# Nanobody variants against the repressor AllR

Target, HTH-type transcriptional repressor AllR: MDTTLLKGLNVLEAVARSRGARGVSELARELELTKSNVHRTLQTLTAAGYVRPGSAAGTYECTLKLFEMASGVVARIDVRQLADPFMQQLARLTKETIHLAILEGTDVIYLNKIESPQPVRAYSTIGGRAPAHCVASGKALLAWQGEALLQELPARLPSPTLRSIASRDALLEELTRVRRQGFAVNRGEWREGVGGVAAIVFDMHGMPVAAIGMSGPVERLRPASVRKYSQLVMEAALGLSRSLGYSQPGYPPVAAA

Starting nanobody (numbered sequentially, not by an antibody scheme): QVQLVESGGGLVQAGGSLRLSCAASGSIFDVYIMGWYRQAPGKQRELVAAIGFLGTTDYADSVKGRFTISRGNAKNTVYLQMNSLSVEDTAVYYCAASEGSPQLFGRAPAAPDYWGQGTQVTVSS

In silico complex, binder last:
Amino acid sequence: MDTTLLKGLNVLEAVARSRGARGVSELARELELTKSNVHRTLQTLTAAGYVRPGSAAGTYECTLKLFEMASGVVARIDVRQLADPFMQQLARLTKETIHLAILEGTDVIYLNKIESPQPVRAYSTIGGRAPAHCVASGKALLAWQGEALLQELPARLPSPTLRSIASRDALLEELTRVRRQGFAVNRGEWREGVGGVAAIVFDMHGMPVAAIGMSGPVERLRPASVRKYSQLVMEAALGLSRSLGYSQPGYPPVAAA
Amino acid sequence: QVQLVESGGGLVQAGGSLRLSCAASGSIFDVYIMGWYRQAPGKQRELVAAIGFLGTTDYADSVKGRFTISRGNAKNTVYLQMNSLSVEDTAVYYCAASEGSPQLFGRAPAAPDYWGQGTQVTVSS
């Protein structure tokens, strides 16, 4: 284990996740490192072009180097490019935040988003992560995973809110409903007051590759709205799946998905 | 009050074409998934084509490549262009509307919520 490299990456990640420039003392406290250690690390990251001094003395912020690197990685994912017209249609029809997500281990990673034009809205970050069992996109992705991935889940699940699904067994019951109906719903299971609706995207081999969905305040996710949004996200997911070569007679697949 | 009004049916020779239209009230068109069904003499009514809000379409296998469903959103109208007609296409064609129905997605459908009066299509040999 190279602990110097790990510390460097942890400092970089802490700066990258911040809304603004971060101070050396604050980072040292958060990461349980000495101030001299953090400062030396930030100097190295500055020399490597990952960070720069912020406007306030003793603060640092990320450069666009991380975005440049990540853009190359994301550009190899066909689903991101093909998804854009479907995401634009959903944004226009729902006026809510629209996102495209993939499964990474037991988390979702958001590949793209279109922010709601409304003043009160759900916020997400491209490249952000969420626990898959706590969000609609994650539940949609998990519903079509094989048993091997589902067995990797602990029997007790992280419960960020009182509405979170707290056990693997309860999650498996939820995923059965998701497979049957073709969409997943989140009502305050990751962040209180925020919910979403999402549907699964398949490739030409019938393999789950992404989820497309919307999120917004739970106040705007009344049952009638959920019925309409579920129809819209399923239609978008089917269209995107067909663009990827999906050709099975039904959506979602009833068996052997 | 729900209204679905079909037009465009008639008599056509095999190999010919017809275009069916279904005018819907705005409250139906904006909320419901629109589709076409047909019922041949002595047979059960069957789905022919459906179209969703985003323009996603689905077709019965017997009509794929020959029939095209489309939406005219400005006129609250759904169309069925029927080409290369054969005697087996002779039926009463019904416009239908379904609220939140999985019909578009290829599963055995729940009955549509609303039906038009039907329009006869007759294909002569």

All structures and binding effects described here were predicted by computation, and none was measured in an experiment.

1. Under Leu54→Asn and Phe105→Tyr, the binder's predicted affinity moved sharply downward from the start. In the binder, Leu54 of CDR2 had packed against target Gln89, Leu232, Glu235 and Ala236, and Phe105 of CDR3 against target Leu238. The variant could not be placed reliably on the target. Both changes added polarity at packing sites, a plausible cause, though their effects could not be separated. The start remained the running best.

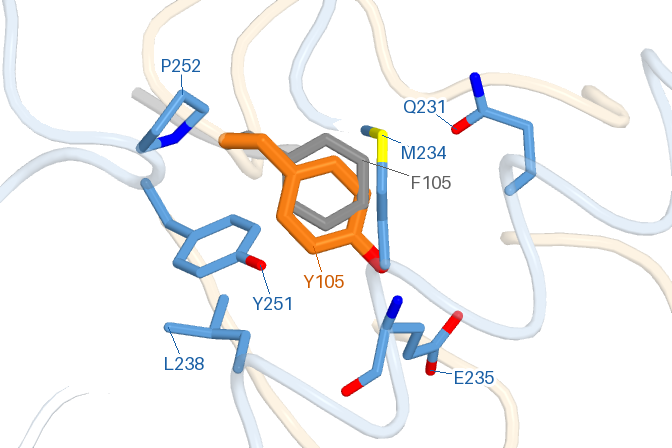
Phe105→Tyr, with the old side chain gray, the new one orange, and target residues including Met234, Glu235, Leu238 and Tyr251 blue. Only one of the repeated predictions is pictured each time, with dashes for its possible hydrogen bonds; the text follows the consensus of the predictions, so the two can differ.

2. With Tyr32→Phe and Ser101→Gly installed, the nanobody was predicted to be a far superior binder. Position 32 in CDR1 made no lasting target contact before or after. In CDR3, Ser101 had grazed target Gln231, and glycine grazed Met234 as well. Elsewhere, binder Phe53 traded target Gln231 for Leu93, and Leu54 gained a backbone hydrogen bond to target Gln89. Removing two hydroxyl groups may have let the loops settle better, but the edited residues' own contacts explained little. Both changes were kept.

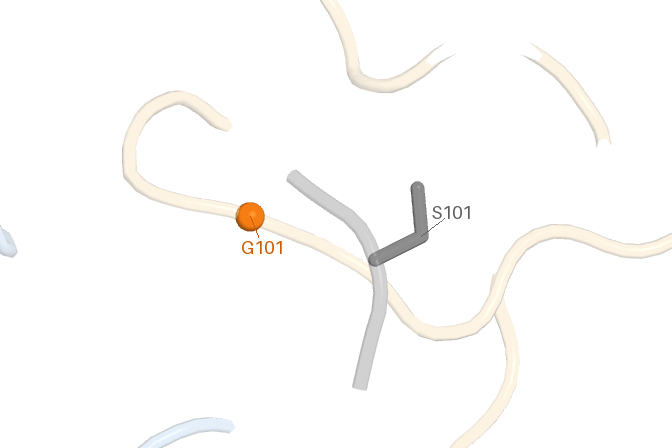
Ser101→Gly, with no target residue near enough to draw.

3. Against the running best, Leu104→Tyr with Phe105→Asn likely lost on binding. Leu104 in CDR3 had nestled among target Met234, Glu235, Leu238 and Tyr251, with a backbone-to-backbone hydrogen bond to Tyr251. Tyrosine retained only the Glu235 packing, while Asn105 merely brushed Leu238 and the target's 249–251 loop. The binder shifted, and new packing by its Phe29 and Phe32 did not compensate. This largely nonpolar patch seemed better suited to leucine and phenylalanine, which stayed.

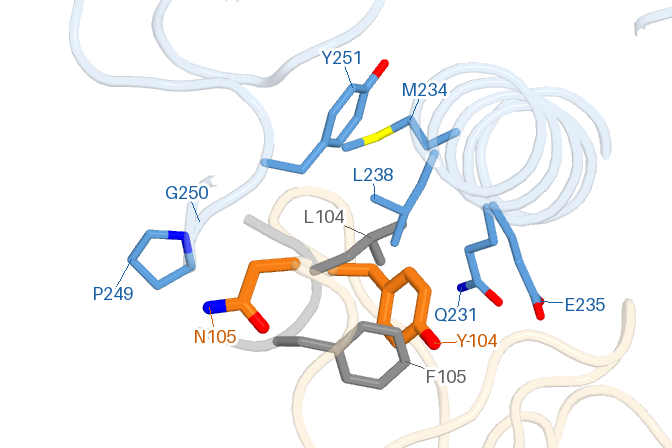
Leu104→Tyr and Phe105→Asn beside target Met234, Glu235, Leu238 and Tyr251.

4. With Gly52→Ala and Gly106→Lys, the nanobody likely ranked below the running best as a binder. Alanine turned a glancing CDR2 contact with target Glu235 into packing. In CDR3, lysine lost the backbone hydrogen bond between Gly106 and target Pro249, perhaps because that bond needed glycine's flexibility. Binder Gly101 gained a backbone hydrogen bond to target Gln231, while Leu54 lost its bond to target Gln89. Neither change was kept.

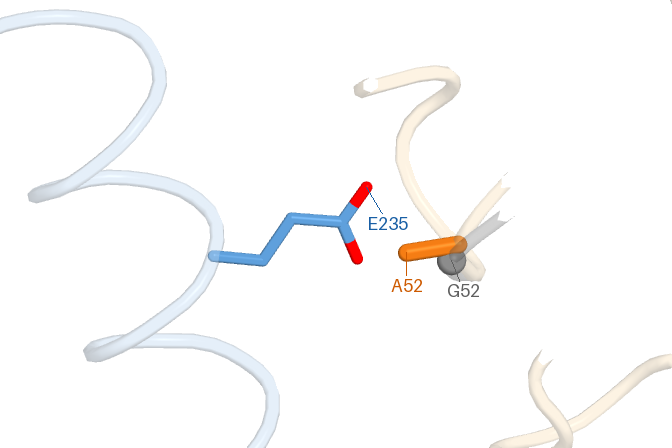
Gly52→Ala next to target Glu235.

5. The prediction for Leu54→Tyr with Thr57→Val was strongly affinity-reducing. In CDR2, Leu54 had rested on target Leu232, Glu235 and Ala236, and the Thr57 backbone had hydrogen-bonded to target Arg242. No dependable binding geometry emerged, so contacts could not show whether the larger ring, the loss of threonine's hydroxyl or their combination was responsible. The running best stood.

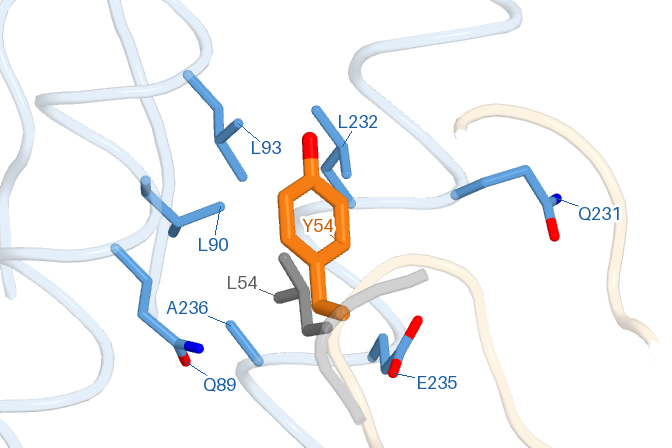
Leu54→Tyr laid onto the earlier pose, near target Gln89, Leu93, Leu232 and Glu235.

6. Under Val31→Leu and Gln103→Arg, modelled affinity moved upward. Val31 in CDR1 had packed against target Lys228, whereas leucine held no stable contact. Gln103 in CDR3 had packed against target Gly250 and Tyr251 and hydrogen-bonded to the Pro252 backbone. Arginine instead skimmed a wider target surface comprising Arg179, Arg180, Met234 and residues 251–254. Binder Phe32 gained packing on target Gln231, which may have helped, but the looser contacts at the edited sites did not explain the gain. Both changes were carried forward.

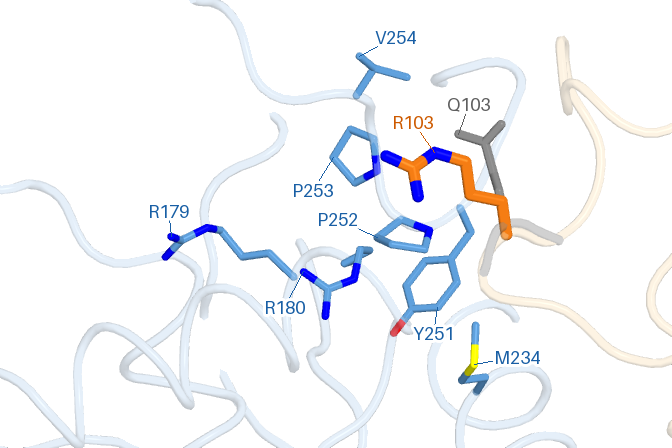
Gln103→Arg with target Arg179, Arg180, Met234 and Tyr251 through Val254.

7. With Phe29→Glu and Gly52→Tyr installed, the nanobody was expected to be a far inferior binder. The CDR1 ring of Phe29 had lain against target Arg227 and Lys228, and glutamate engaged neither despite its complementary charge. Tyr52 packed against target Glu235, and binder Asp58 gained a salt bridge to target Arg242. However, binder Leu104 lost target Met234, and Phe105 lost target Leu238. The lost packing probably outweighed the additions, and the variant was dropped.

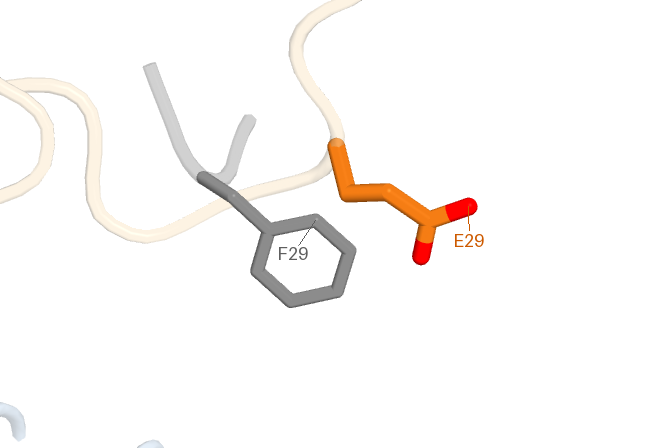
Phe29→Glu with the old binder laid onto the new pose and no target residue within drawing range.

8. Against the running best, Thr56→Arg with Arg103→Phe likely lost heavily on binding. Thr56 in CDR2 had hydrogen-bonded to target Glu235 through both backbone and side chain and packed against Leu238, while binder Arg103 had made only light contacts. The variant gave no trustworthy pose. Arginine may have been too long for threonine's site, even beside a glutamate, but the CDR3 change could also have contributed. Both were discarded.

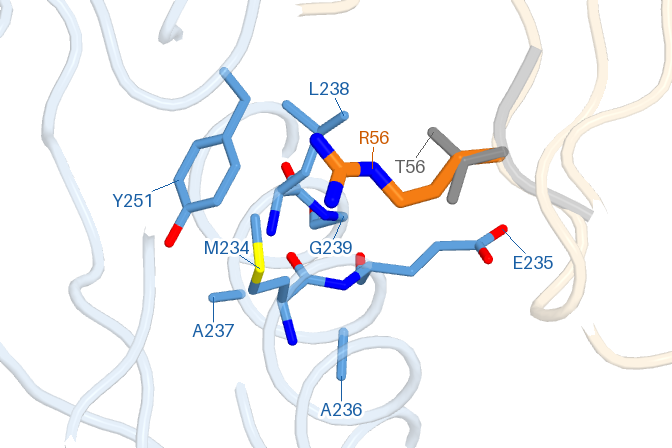
Thr56→Arg laid onto the earlier pose, near target Glu235, Leu238, Gly239 and Tyr251.

9. With Phe29→Tyr and Pro102→Leu, the nanobody ranked below the running best in predicted binding. Phe29 had packed against target Arg227 and Lys228, and Pro102 in CDR3 against target Gln181. Neither replacement held a contact. The binder moved, and although its Phe105 gained target Met234 and Glu235, its Leu104 lost Met234 and the backbone bond to target Tyr251. Losing proline's rigidity may have unsettled CDR3, though that change was not tested alone. The running best was unchanged.

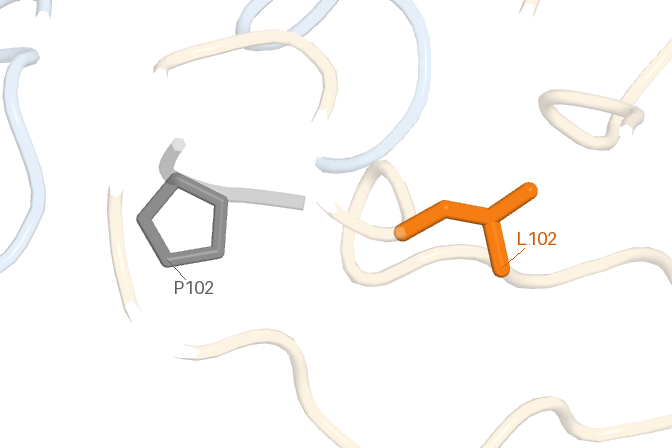
Pro102→Leu with the old binder laid onto the new pose and no target residue close enough to show.

10. The prediction for Phe53→Tyr with Pro112→Tyr was affinity-enhancing. Tyr53 in CDR2 preserved the packing on target Leu232 and the backbone hydrogen bond to Glu235, and also reached target Leu93. Position 112 in CDR3 had no persistent contact in either form, and binder Leu54 lost packing on target Gln89. A ring spanning both target leucines offered the simplest explanation, although an indirect effect of Tyr112 remained possible. Both changes entered the running best.

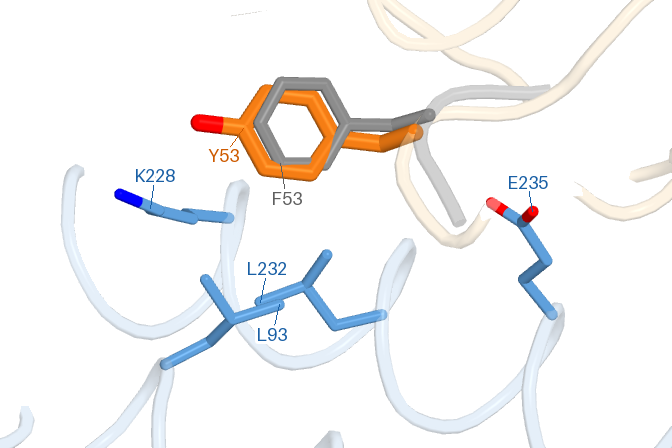
Phe53→Tyr among target Leu93, Lys228, Leu232 and Glu235.

11. Under Asp30→Glu and Phe32→Arg, both in CDR1, computed affinity fell steeply. Glu30 maintained aspartate's salt bridge to target Lys228. Phe32 had by then packed against target Lys228, Gln231 and Leu232, but arginine retained only Gln231. Losing aromatic packing and placing a positive charge near that lysine were plausible causes. Neither change was retained.

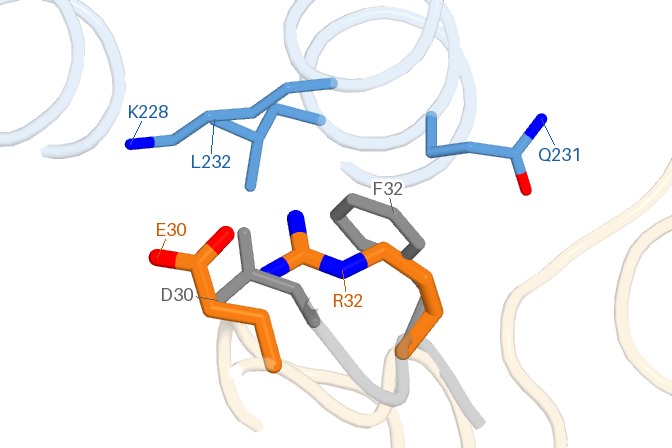
Phe32→Arg and Asp30→Glu with target Lys228, Gln231 and Leu232.

12. With Thr56→Ile and Ala110→Glu installed, the nanobody was predicted to be a roughly equivalent binder. Isoleucine gave up the side-chain hydrogen bond to target Glu235, kept the backbone bond and existing packing, and added target Gly239. Binder Leu54 regained packing on target Gln89, while position 110 in CDR3 still made no steady contact. Extra packing may have offset the missing bond. The running best stayed in place.

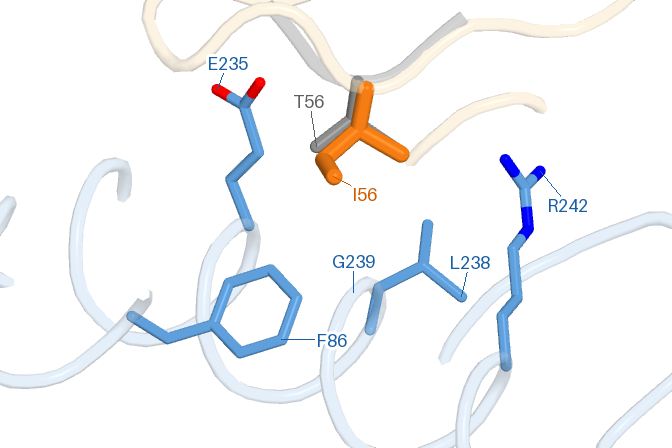
Thr56→Ile near target Phe86, Glu235, Leu238, Gly239 and Arg242.

13. Against the running best, Leu54→Tyr with Thr57→Phe likely lost on binding. Tyr54 packed against target Phe86, Gln89, Leu90 and Leu93 and hydrogen-bonded to the Phe86 backbone, but no longer lay on Leu232. Binder Tyr53 exchanged target Leu93 for Lys228, and Phe57 kept the backbone bond to target Arg242. Both variants carrying Tyr54 had fared poorly, suggesting that leucine fitted better despite the ring's longer reach. The changes were set aside.

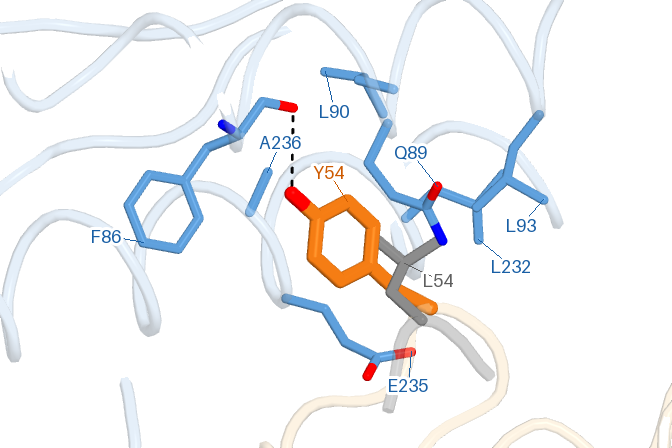
Leu54→Tyr with the old binder laid onto the new pose, near target Phe86, Gln89, Leu90, Leu93 and Leu232.

14. With Phe29→Glu and Gly52→Asn, the nanobody likely ranked far below the running best as a binder. Phe29 had rested on target Arg227, and Gly52 had just reached target Glu235. The modelled complex was too uncertain to assign new contacts. As in variant 7, removing the ring, crowding the glycine site or both may have been responsible. Neither change was kept.

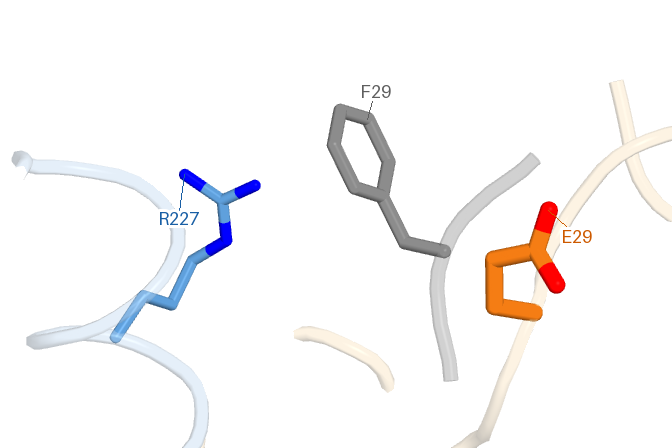
Phe29→Glu laid onto the earlier pose, beside target Arg227.

The overall best was variant 10, carrying Val31→Leu, Tyr32→Phe, Phe53→Tyr, Ser101→Gly, Gln103→Arg and Pro112→Tyr. Its interface was modelled with confidence, and its predicted binding ranked far above the start.

Final sequence: QVQLVESGGGLVQAGGSLRLSCAASGSIFDLFIMGWYRQAPGKQRELVAAIGYLGTTDYADSVKGRFTISRGNAKNTVYLQMNSLSVEDTAVYYCAASEGGPRLFGRAPAAYDYWGQGTQVTVSS

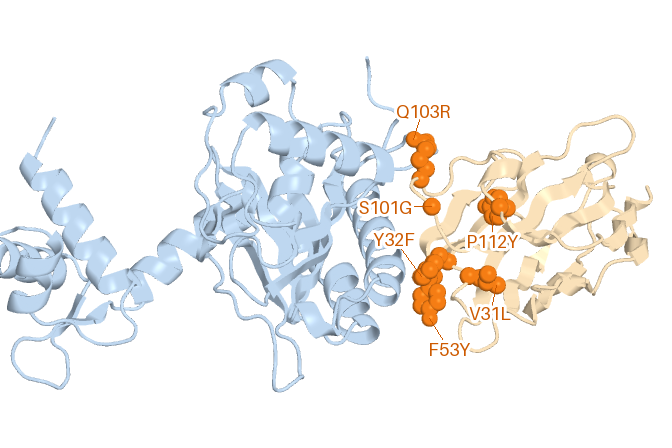
The whole final complex, with the target pale blue, the binder pale orange and side chains differing from the start as orange spheres.

The predictions favored a binder that laid all three CDRs along the target helix spanning Arg227 to Arg242. The backbone of binder residues 53–56 hydrogen-bonded to target Glu235, and that of residue 57 to target Arg242. Around these bonds, the preferred side chains were an aromatic at 53 spanning target Leu93 and Leu232, leucine at 54, and threonine or isoleucine at 56. In CDR1, they were phenylalanines at 29 and 32, with an acid at 30 facing target Lys228. In CDR3, nonpolar Leu104 and Phe105 covered the patch around target Leu238, supported by Gly101, Pro102 and Gly106.

The predictions disfavored variants with more polar residues at binder positions 29, 32, 104 or 105, any tested replacement of Gly52, asparagine or tyrosine at 54, or arginine at 56. Because changes came in pairs, these single-position preferences remained inferences. Preserving close nonpolar packing and backbone hydrogen bonds generally appeared more useful than adding bulk or a complementary charge.